# An antibody Fv against a class I SAM-dependent methyltransferase

The surface covered by this antibody Fv is a patchwork of loops, strands and helix, where charged side chains lie beside prolines and leucines. It belongs to a class I SAM-dependent methyltransferase from Pseudomonadota, possibly one domain of the protein. All structures and effects on binding described here come from computation, not experiment.

Target: MTDTKPITEHWTHVASQWIDWAGRPGHDAFWKYRDGLAAYVGRGTGRALEIGCGEGRVSRELKSLGYDVTASDAVTAMLDAARRADSAHRYVLADAASLPFAPASFDLVMAYNVLMDLDDMAAALRDARRVLKPGGLLFVS

Starting Fv: VH: QVQLQQSGAELSKPGASVKMSCKASGYTFTDFDMHWIKQRPGQGLEWIGYIDPYNGRIEYNQNFKDKATLTADKSSSTAYMELSSLTSEDSAVYYCARLAHEEDYWGQGTTLTVSS VL: DIQLTQSPSSLAVSAGDNVTMSCKSSQSLPLFFIPFGYLAWYQQKPGQSPKLLIYWASDRASGVPDRFTGSGSGTDFTLTISRVQVEDLAIYYCHQVSRGSTFGGGTKLEIK

Computed backbone of the complex, before any changes:
């Protein structure tokens, strides 16, 4: 239970900052075109979450970088495909706006090419930041 | 209710080692990092490091890499910190803490006194 | 490594006053970019363990009264306590987690 700022003020602030960042031209192409995933997020052994993993391509790349990867998606068929491709260490069916993880669980949270497709982008961003450890990396595209 | 219960006060000699414990209850131990913090008498807080009990991953403050060793035992929900090569500078209260957004929980502190 | 400098080191006020204290970081703390900077404020009352007041520079922790307000970004952060109460007598520490973790030196608040 939180009893801090008014809900509207808090989430409006978070969403507006995310929308500004996500709307910048070329941010999605920045690491695809100029730098590989390894150069941008680095190799590591921490816990990584991919939100909206789809068929698991990004999760597989994170796994190859050494992360302990949890792949999540709201669509069972996507997770089944990701699982068949051995994309992660764990697979979780989850709504991005209501992730079934404790706060501060992950060193890295990845939301590659997914947040713009969500019904409640602000709630998804709020929950992504909730499950991220202090000082962790949040990467959205 | 979340509780972090730390082991009792320690009196040690210079050059010795000491291992203190922090037993967690009221939550899933492997869900959260366990942090350790030093506070010398009348002084501020110094972060020592944390251990992620889920996979054993550890991060240390550079100043404590050769001083502290962090471990965790999943079966007893207990985190440990060992301090080696003790000097008078190691005399302090040492806290374990679960530091997660919105809420934190701190142990009561373990007082270490290093004297000859 | 990131240093946090708190000022003033101590201050004394009357109950009911508003107080402001400062935490200055030697490097910018990017609160919304990779890597996410994390700036928090802790209260430590005499003889007690520290207690979280503010996280991510401006969000109040659970159970913290709305008279505690965190603000700031980049290198300059502020904790404001409005209508100070006698029970607010404590040392206040700022804390960053970005690359490594650092506490500030603390600001001691006394009530006249």
């Amino acid at each position: 239970m939180t009893d801090t700022k008014p809900i509207t003020e808090h989430w409006t602030h978070v969403a507006s900052q995310w929308i500004d960042w996500a709307g910048r031209p070329g941010h999605d192409a920045f690491w695809k075109y100029r730098d590989g995933l390894a150069a941008y997020v680095g190799r590591g052994t921490g816990r990584a979450l991919e939100i909206g993993c789809g068929e698991g391509r990004v999760s597989r790349e994170l796994k190859s970088l050494g992360y302990d990867v949890t792949a999540s998606d709201a669509v069972t068929a996507m997770l089944d495909a990701a699982r068949r491709a051995d994309s992660a260490h764990r697979y979780v069916l989850a709504d991005a706006a209501s992730l079934p993880f404790a706060p501060a669980s992950f060193d890295l949270v990845m939301a590659y090419n997914v947040l713009m497709d969500l019904d409640d982008m602000a709630a998804a961003l709020r929950d992504a930041r909730r499950v991220l450890k202090p000082g962790g990396l949040l990467f959205v595209s | 209710q979340v509780q972090l219960q730390q082991s009792g006060a320690e009196l040690s000699k210079p050059g010795a080692s000491v291992k203190m414990s922090c037993k967690a209850s009221g939550y899933t131990f492997t869900d959260f990092d366990m942090h350790w913090i030093k506070q010398r008498p009348g002084q501020g807080l110094e972060w020592i490091g944390y251990i992620d009990p889920y996979n054993g991953r550890i991060e240390y403050n550079q100043n404590f890499k050769d001083k502290a060793t962090l471990t965790a035992d999943k079966s007893s929900s207990t985190a440990y910190m060992e301090l080696s090569s003790l000097t008078s500078e190691d005399s302090a209260v040492y806290y374990c803490a679960r530091l997660a957004h919105e809420e934190d929980y701190w142990g009561q502190g373990t007082t270490l006194t290093v004297s000859s | 490594d990131i240093q946090l400098t708190q000022s003033p080191s101590s201050l004394a006020v009357s109950a009911g006053d508003n107080v402001t204290m400062s935490c200055k970081s030697s490097q910018s703390l990017p609160l919304f970019f990779i890597p996410f900077g994390y700036l928090a404020w802790y209260q430590q009352k005499p003889g007690q363990s520290p207690k979280l007041l503010i996280y991510w520079a401006s969000d109040r922790a659970s159970g913290v009264p709305d008279r505690f307000t965190g603000s700031g970004s980049g290198t300059d952060f502020t904790l404001t306590i409005s209508r100070v109460q006698v029970e607010d007598l404590a040392i206040y520490y700022c804390h960053q987690v970005s690359r490594g973790s650092t506490f500030g030196g603390g600001t001691k608040l006394e009530i006249k």

Numbering is sequential along each chain. Each trial modifies the baseline, the best design so far.

## Trial 1

The light-chain F36Y/S62M/S98A variant shows reduced predicted binding and is discarded. In the baseline, light-chain F36 rests against target L138, while S98 grazes target G135 and S62 makes no lasting contact. An added hydroxyl may suit the leucine poorly, but the variant has no reliable pose to test this.

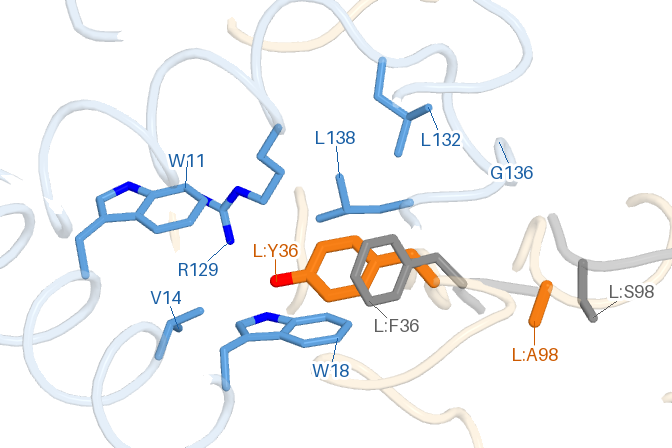
Light-chain F36Y and S98A near target R129, G136 and L138, with old side chains gray, new ones orange and target residues blue. In every panel, a dashed line is a polar contact in that particular model; some don't hold up in repeat predictions, and the text doesn't count them.

## Trial 2

For heavy-chain Y50R with light-chain I34F, predicted affinity rises sharply, giving a new baseline. Heavy-chain Y50 only brushes target D107, whereas the arginine donates a hydrogen bond to the backbone of target P134. In CDR-L1, light-chain I34 lies against target L138, and its replacement lies against L137 and F139. Arginine's reach and the ring's broad nonpolar face may both help, but their contributions cannot be separated.

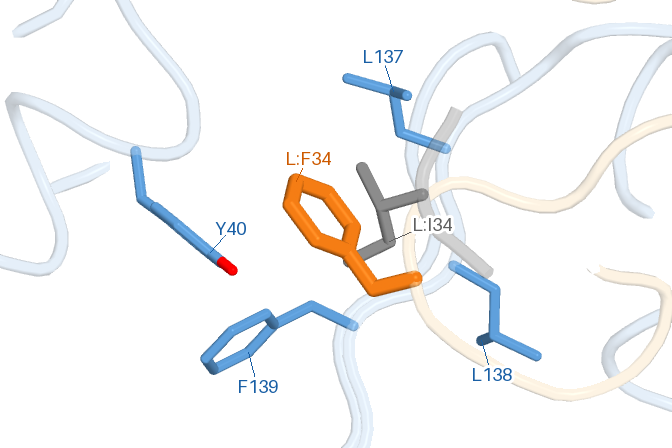
Light-chain I34F near target Y40, L137, L138 and F139.

## Trial 3

Heavy-chain I58T with light-chain F34I/S98I produces much weaker predicted binding, and the baseline stands. The variant cannot be placed with confidence. Heavy-chain I58 and light-chain S98 have little or no target contact to lose, so suspicion falls on removing the light-chain F34 ring from target L137 and F139.

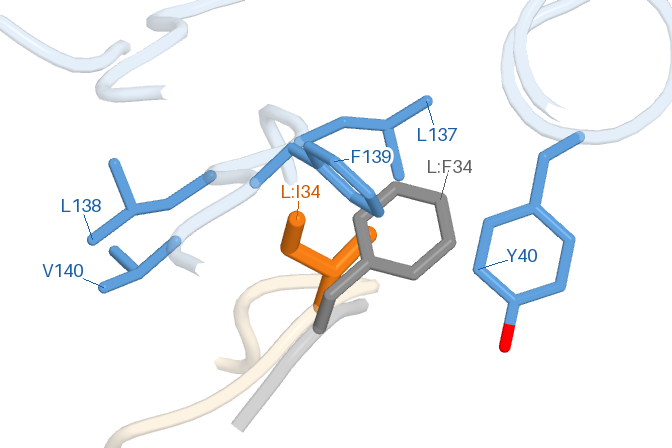
Light-chain F34I, overlaid on the baseline pose, near target L137, L138 and F139.

## Trial 4

With heavy-chain F32Y/R50Y and light-chain V97I, the Fv is expected to bind far more loosely, and the baseline is retained. No dependable pose emerges. Removing the arginine that bonds to target P134 is a plausible cause, but the other substitutions also alter contacts: heavy-chain F32 meets target P103, and light-chain V97 meets P134 and G135.

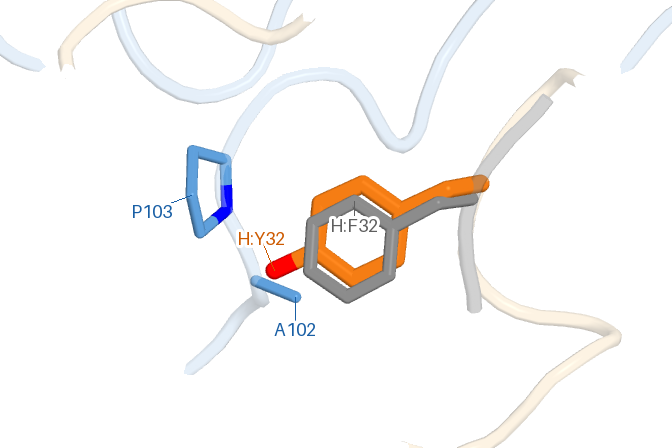
Heavy-chain F32Y, overlaid on the baseline pose, beside target A102 and P103.

## Trial 5

The variant combining heavy-chain R57L with light-chain F34L/F36Y shows reduced predicted binding and is set aside. Leucine cannot keep the salt bridge from heavy-chain R57 to target D107. Heavy-chain R50 pairs with D107 instead, losing its bond to target P134 and approaching the like-charged K133, while heavy-chain D33 comes close to the acidic D107.

Light-chain L34 adds contact with target Y40 and L138, but light-chain Y36 leaves L138 and keeps only R129. The rearranged charges may outweigh any gain in packing.

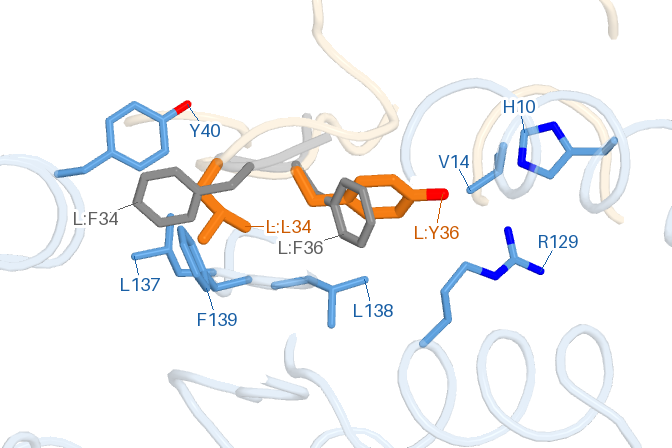
Light-chain F34L/F36Y near target Y40, R129, L137 and L138, with the baseline overlaid on the new pose.

## Trial 6

For heavy-chain T30S/R50L, predicted affinity falls steeply, leaving the baseline unchanged and the variant's pose uncertain. T30S is a mild change at a residue that only skims target R47. The likelier cause is R50L, since a leucine side chain cannot hydrogen-bond to the backbone of target P134.

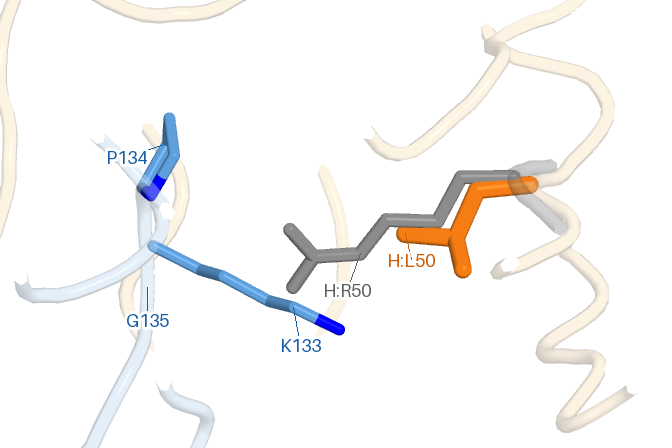
Heavy-chain R50L, overlaid on the baseline pose, near target K133, P134 and G135.

## Trial 7

Light-chain F36Y/Y38H/S98A produces much weaker predicted binding and is dropped. In the baseline, light-chain F36 lies against target R129 and L138, and light-chain Y38 covers target P134. Histidine offers the proline a smaller, more polar ring, which may be costly. However, no trustworthy pose results, and the other substitutions also appear in the unfavorable trial 1.

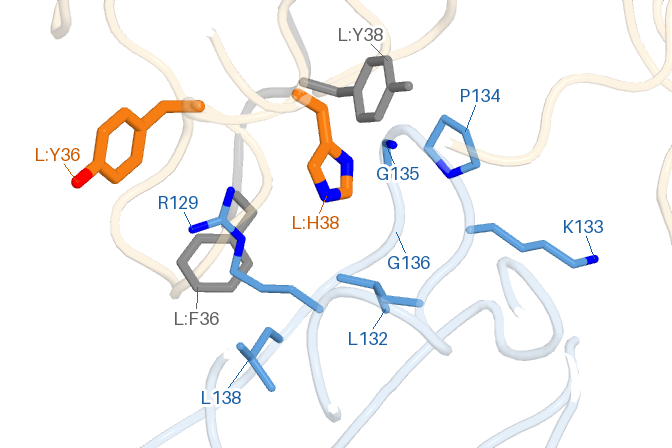
Light-chain F36Y/Y38H, overlaid on the baseline pose, near target R129, P134 and L138.

## Trial 8

With heavy-chain L99I and light-chain Y38W/V97H, the Fv is expected to bind more tightly, and it becomes the baseline. Light-chain W38 keeps the contact with target P134 using a larger ring, a natural partner for proline. Light-chain H97 also retains P134 and adds a backbone-to-backbone hydrogen bond with target G135.

Nearby, the backbone of light-chain G37 now bonds to target R129, and light-chain F32 reaches target H10. Heavy-chain position 99 stays marginal, shifting from target P134 to A104. The gain therefore probably comes from the light chain, although no substitution is isolated.

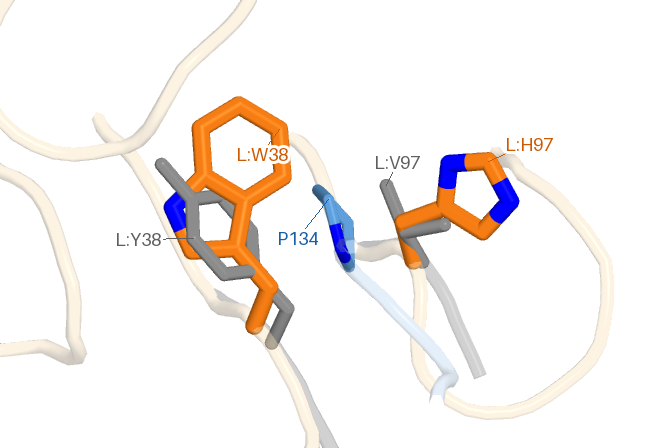
Light-chain Y38W/V97H around target P134, with the earlier binder overlaid on the new pose.

## Trial 9

The variant carrying heavy-chain Y54L/N55T and light-chain F36Y shows reduced predicted binding and is not kept. Heavy-chain L54 still contacts target R47 but loses the tyrosine's hydrogen bond to R90, while position 55 remains peripheral. Light-chain Y36 gains hydrogen bonds to target R129 and, backbone to backbone, G136, but gives up L138.

Elsewhere, the backbone of heavy-chain T30 bonds to target R47, while light-chain G37 loses R129, light-chain F32 loses H10 and heavy-chain R57 loses G46. The new bonds apparently fail to repay these losses.

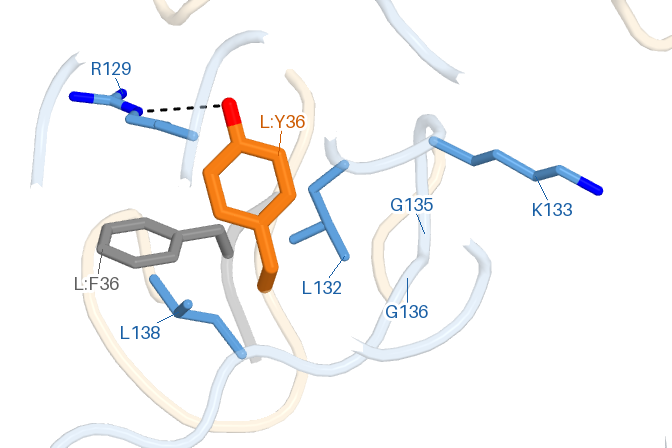
Light-chain F36Y near target R129, L132, G136 and L138.

## Trial 10

For heavy-chain R50Y with light-chain F34I/H97V, all returns to starting residues, predicted affinity drops steeply and the baseline holds. Hydrogen bonds disappear between heavy-chain 50 and target P134, light-chain 97 and target G135, and light-chain G37 and target R129. Light-chain I34 keeps target L138 but trades F139 for W18 and W21, and light-chain F36 loses target L132. Nonpolar contact elsewhere seems a poor replacement for the anchoring around P134.

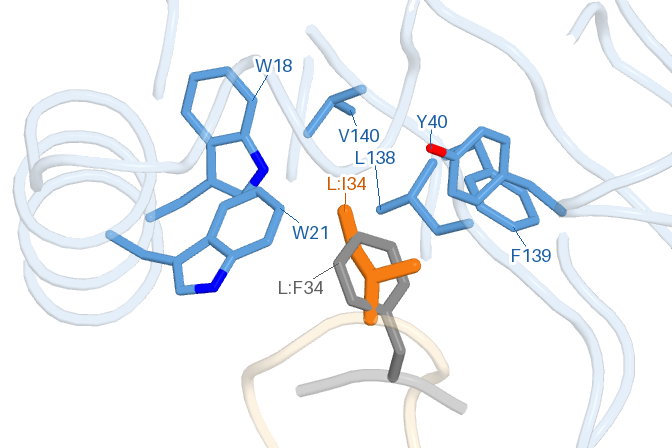
Light-chain F34I near target W18, W21, L138 and F139.

## Trial 11

Heavy-chain D31Y with light-chain F33M/G37E produces tighter predicted binding and is carried forward. Where light-chain F33 touches target Q17, the flexible methionine settles against Y40 and L137 and forms a backbone-to-backbone hydrogen bond with L138. Light-chain E37 preserves the backbone bond to target R129, and heavy-chain Y31 keeps the contact with target A102.

Other light-chain contacts shift: F32 moves from target H10 and V14 to Y40, P35 takes over target L138 from F34, and W38 reaches target R129. This reseating of CDR-L1 may explain the gain, which cannot be assigned to one substitution.

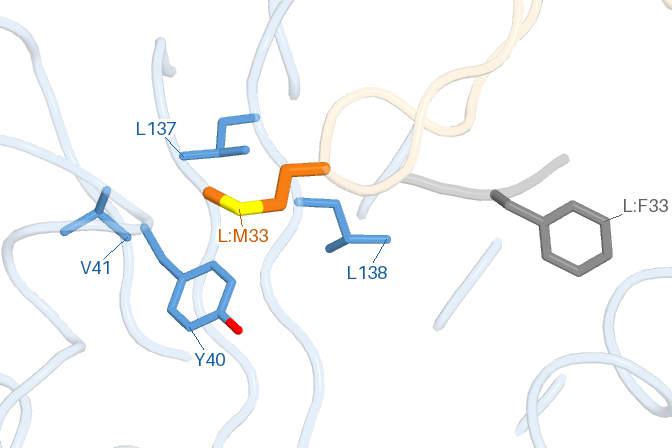
Light-chain F33M near target Y40, L137 and L138, with the earlier binder overlaid on the new pose.

## Trial 12

With heavy-chain D52E/H101Y and light-chain F34V, the Fv is expected to bind far more loosely, so the baseline remains. The variant's placement is unresolved. In the baseline, heavy-chain H101 hydrogen-bonds to the backbone of target R129, R130 and L132, an arrangement the bulkier tyrosine is unlikely to reproduce. Lengthening heavy-chain D52 may also strain its salt bridges to target R47 and K133, and light-chain V34 offers target L137 less surface.

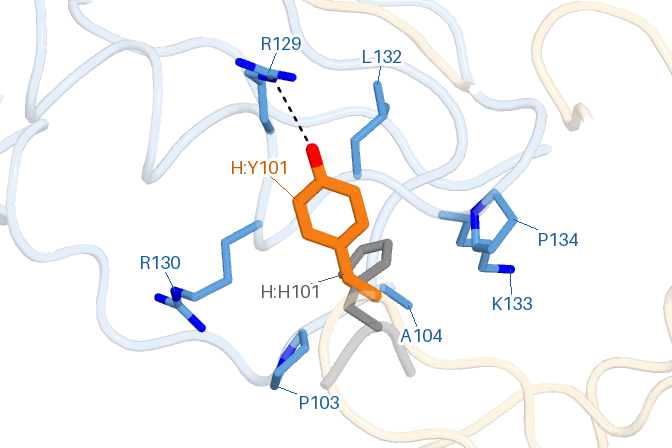
Heavy-chain H101Y near target R129, R130, L132 and P134.

## Trial 13

The variant with heavy-chain R50T/D52T and light-chain P35L shows greatly reduced predicted binding and is abandoned. No convincing pose is found. Threonine lacks both the reach of heavy-chain R50 toward target P134 and the charge that pairs heavy-chain D52 with target R47 and K133. Replacing light-chain P35 may also loosen the loop over target L138.

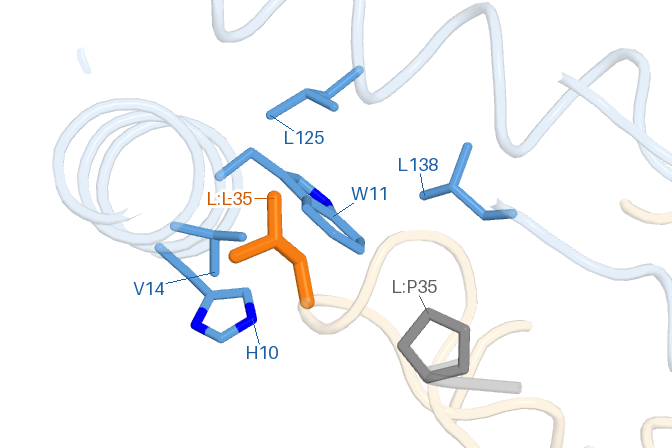
Light-chain P35L, overlaid on the baseline pose, near target H10, V14 and L138.

## Trial 14

For heavy-chain R50S/D52W/I99M, predicted affinity falls sharply, and the baseline is unchanged. Serine is probably too short to reach the backbone of target P134, and tryptophan puts uncharged bulk where aspartate meets target R47 and K133. Heavy-chain I99 has only a glancing contact with target A104 to lose. Without a credible pose, these explanations remain tentative.

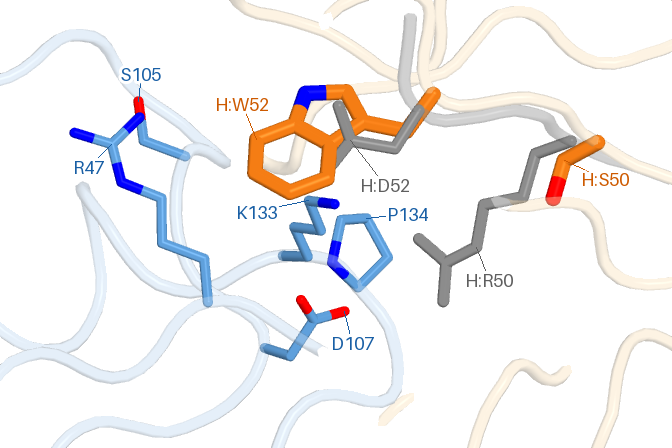
Heavy-chain R50S/D52W near target R47, D107, K133 and P134.

## What the target asks of a binder

The best design comes from trial 11. It carries heavy-chain D31Y/Y50R/L99I and light-chain F33M/I34F/G37E/Y38W/V97H, has a confidently modelled interface, and is predicted to bind far better than the starting Fv.

Final Fv: VH: QVQLQQSGAELSKPGASVKMSCKASGYTFTYFDMHWIKQRPGQGLEWIGRIDPYNGRIEYNQNFKDKATLTADKSSSTAYMELSSLTSEDSAVYYCARIAHEEDYWGQGTTLTVSS VL: DIQLTQSPSSLAVSAGDNVTMSCKSSQSLPLFMFPFEWLAWYQQKPGQSPKLLIYWASDRASGVPDRFTGSGSGTDFTLTISRVQVEDLAIYYCHQHSRGSTFGGGTKLEIK

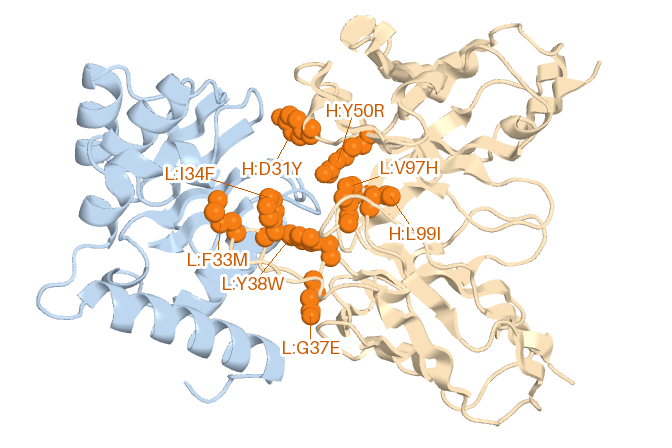
The final complex, with the target pale blue, the binder pale orange and side chains that differ from the start as orange spheres.

The predictions favor a binder that surrounds the target loop containing P134. Heavy-chain R50 and H101 supply hydrogen bonds to the target backbone, light-chain W38 and H97 set rings against the proline, and the H97 backbone bonds to target G135.

Beside this loop, the favored designs match charges: heavy-chain D33 with target K133, heavy-chain D52 with target R47 and K133, and heavy-chain R57 with target D107. Heavy-chain Y54 offers a hydroxyl to target D68 and R90. Target Y40, L137 and L138 suit the nonpolar light-chain residues 32 to 36, with methionine at 33 and phenylalanine at 34 and 36.

The predictions disfavor replacing heavy-chain R50, D52 or H101, putting aliphatic residues at light-chain 34, and putting tyrosine at light-chain 36. Because every trial combines substitutions, these preferences are inferences, best supported where the same position recurs in different combinations.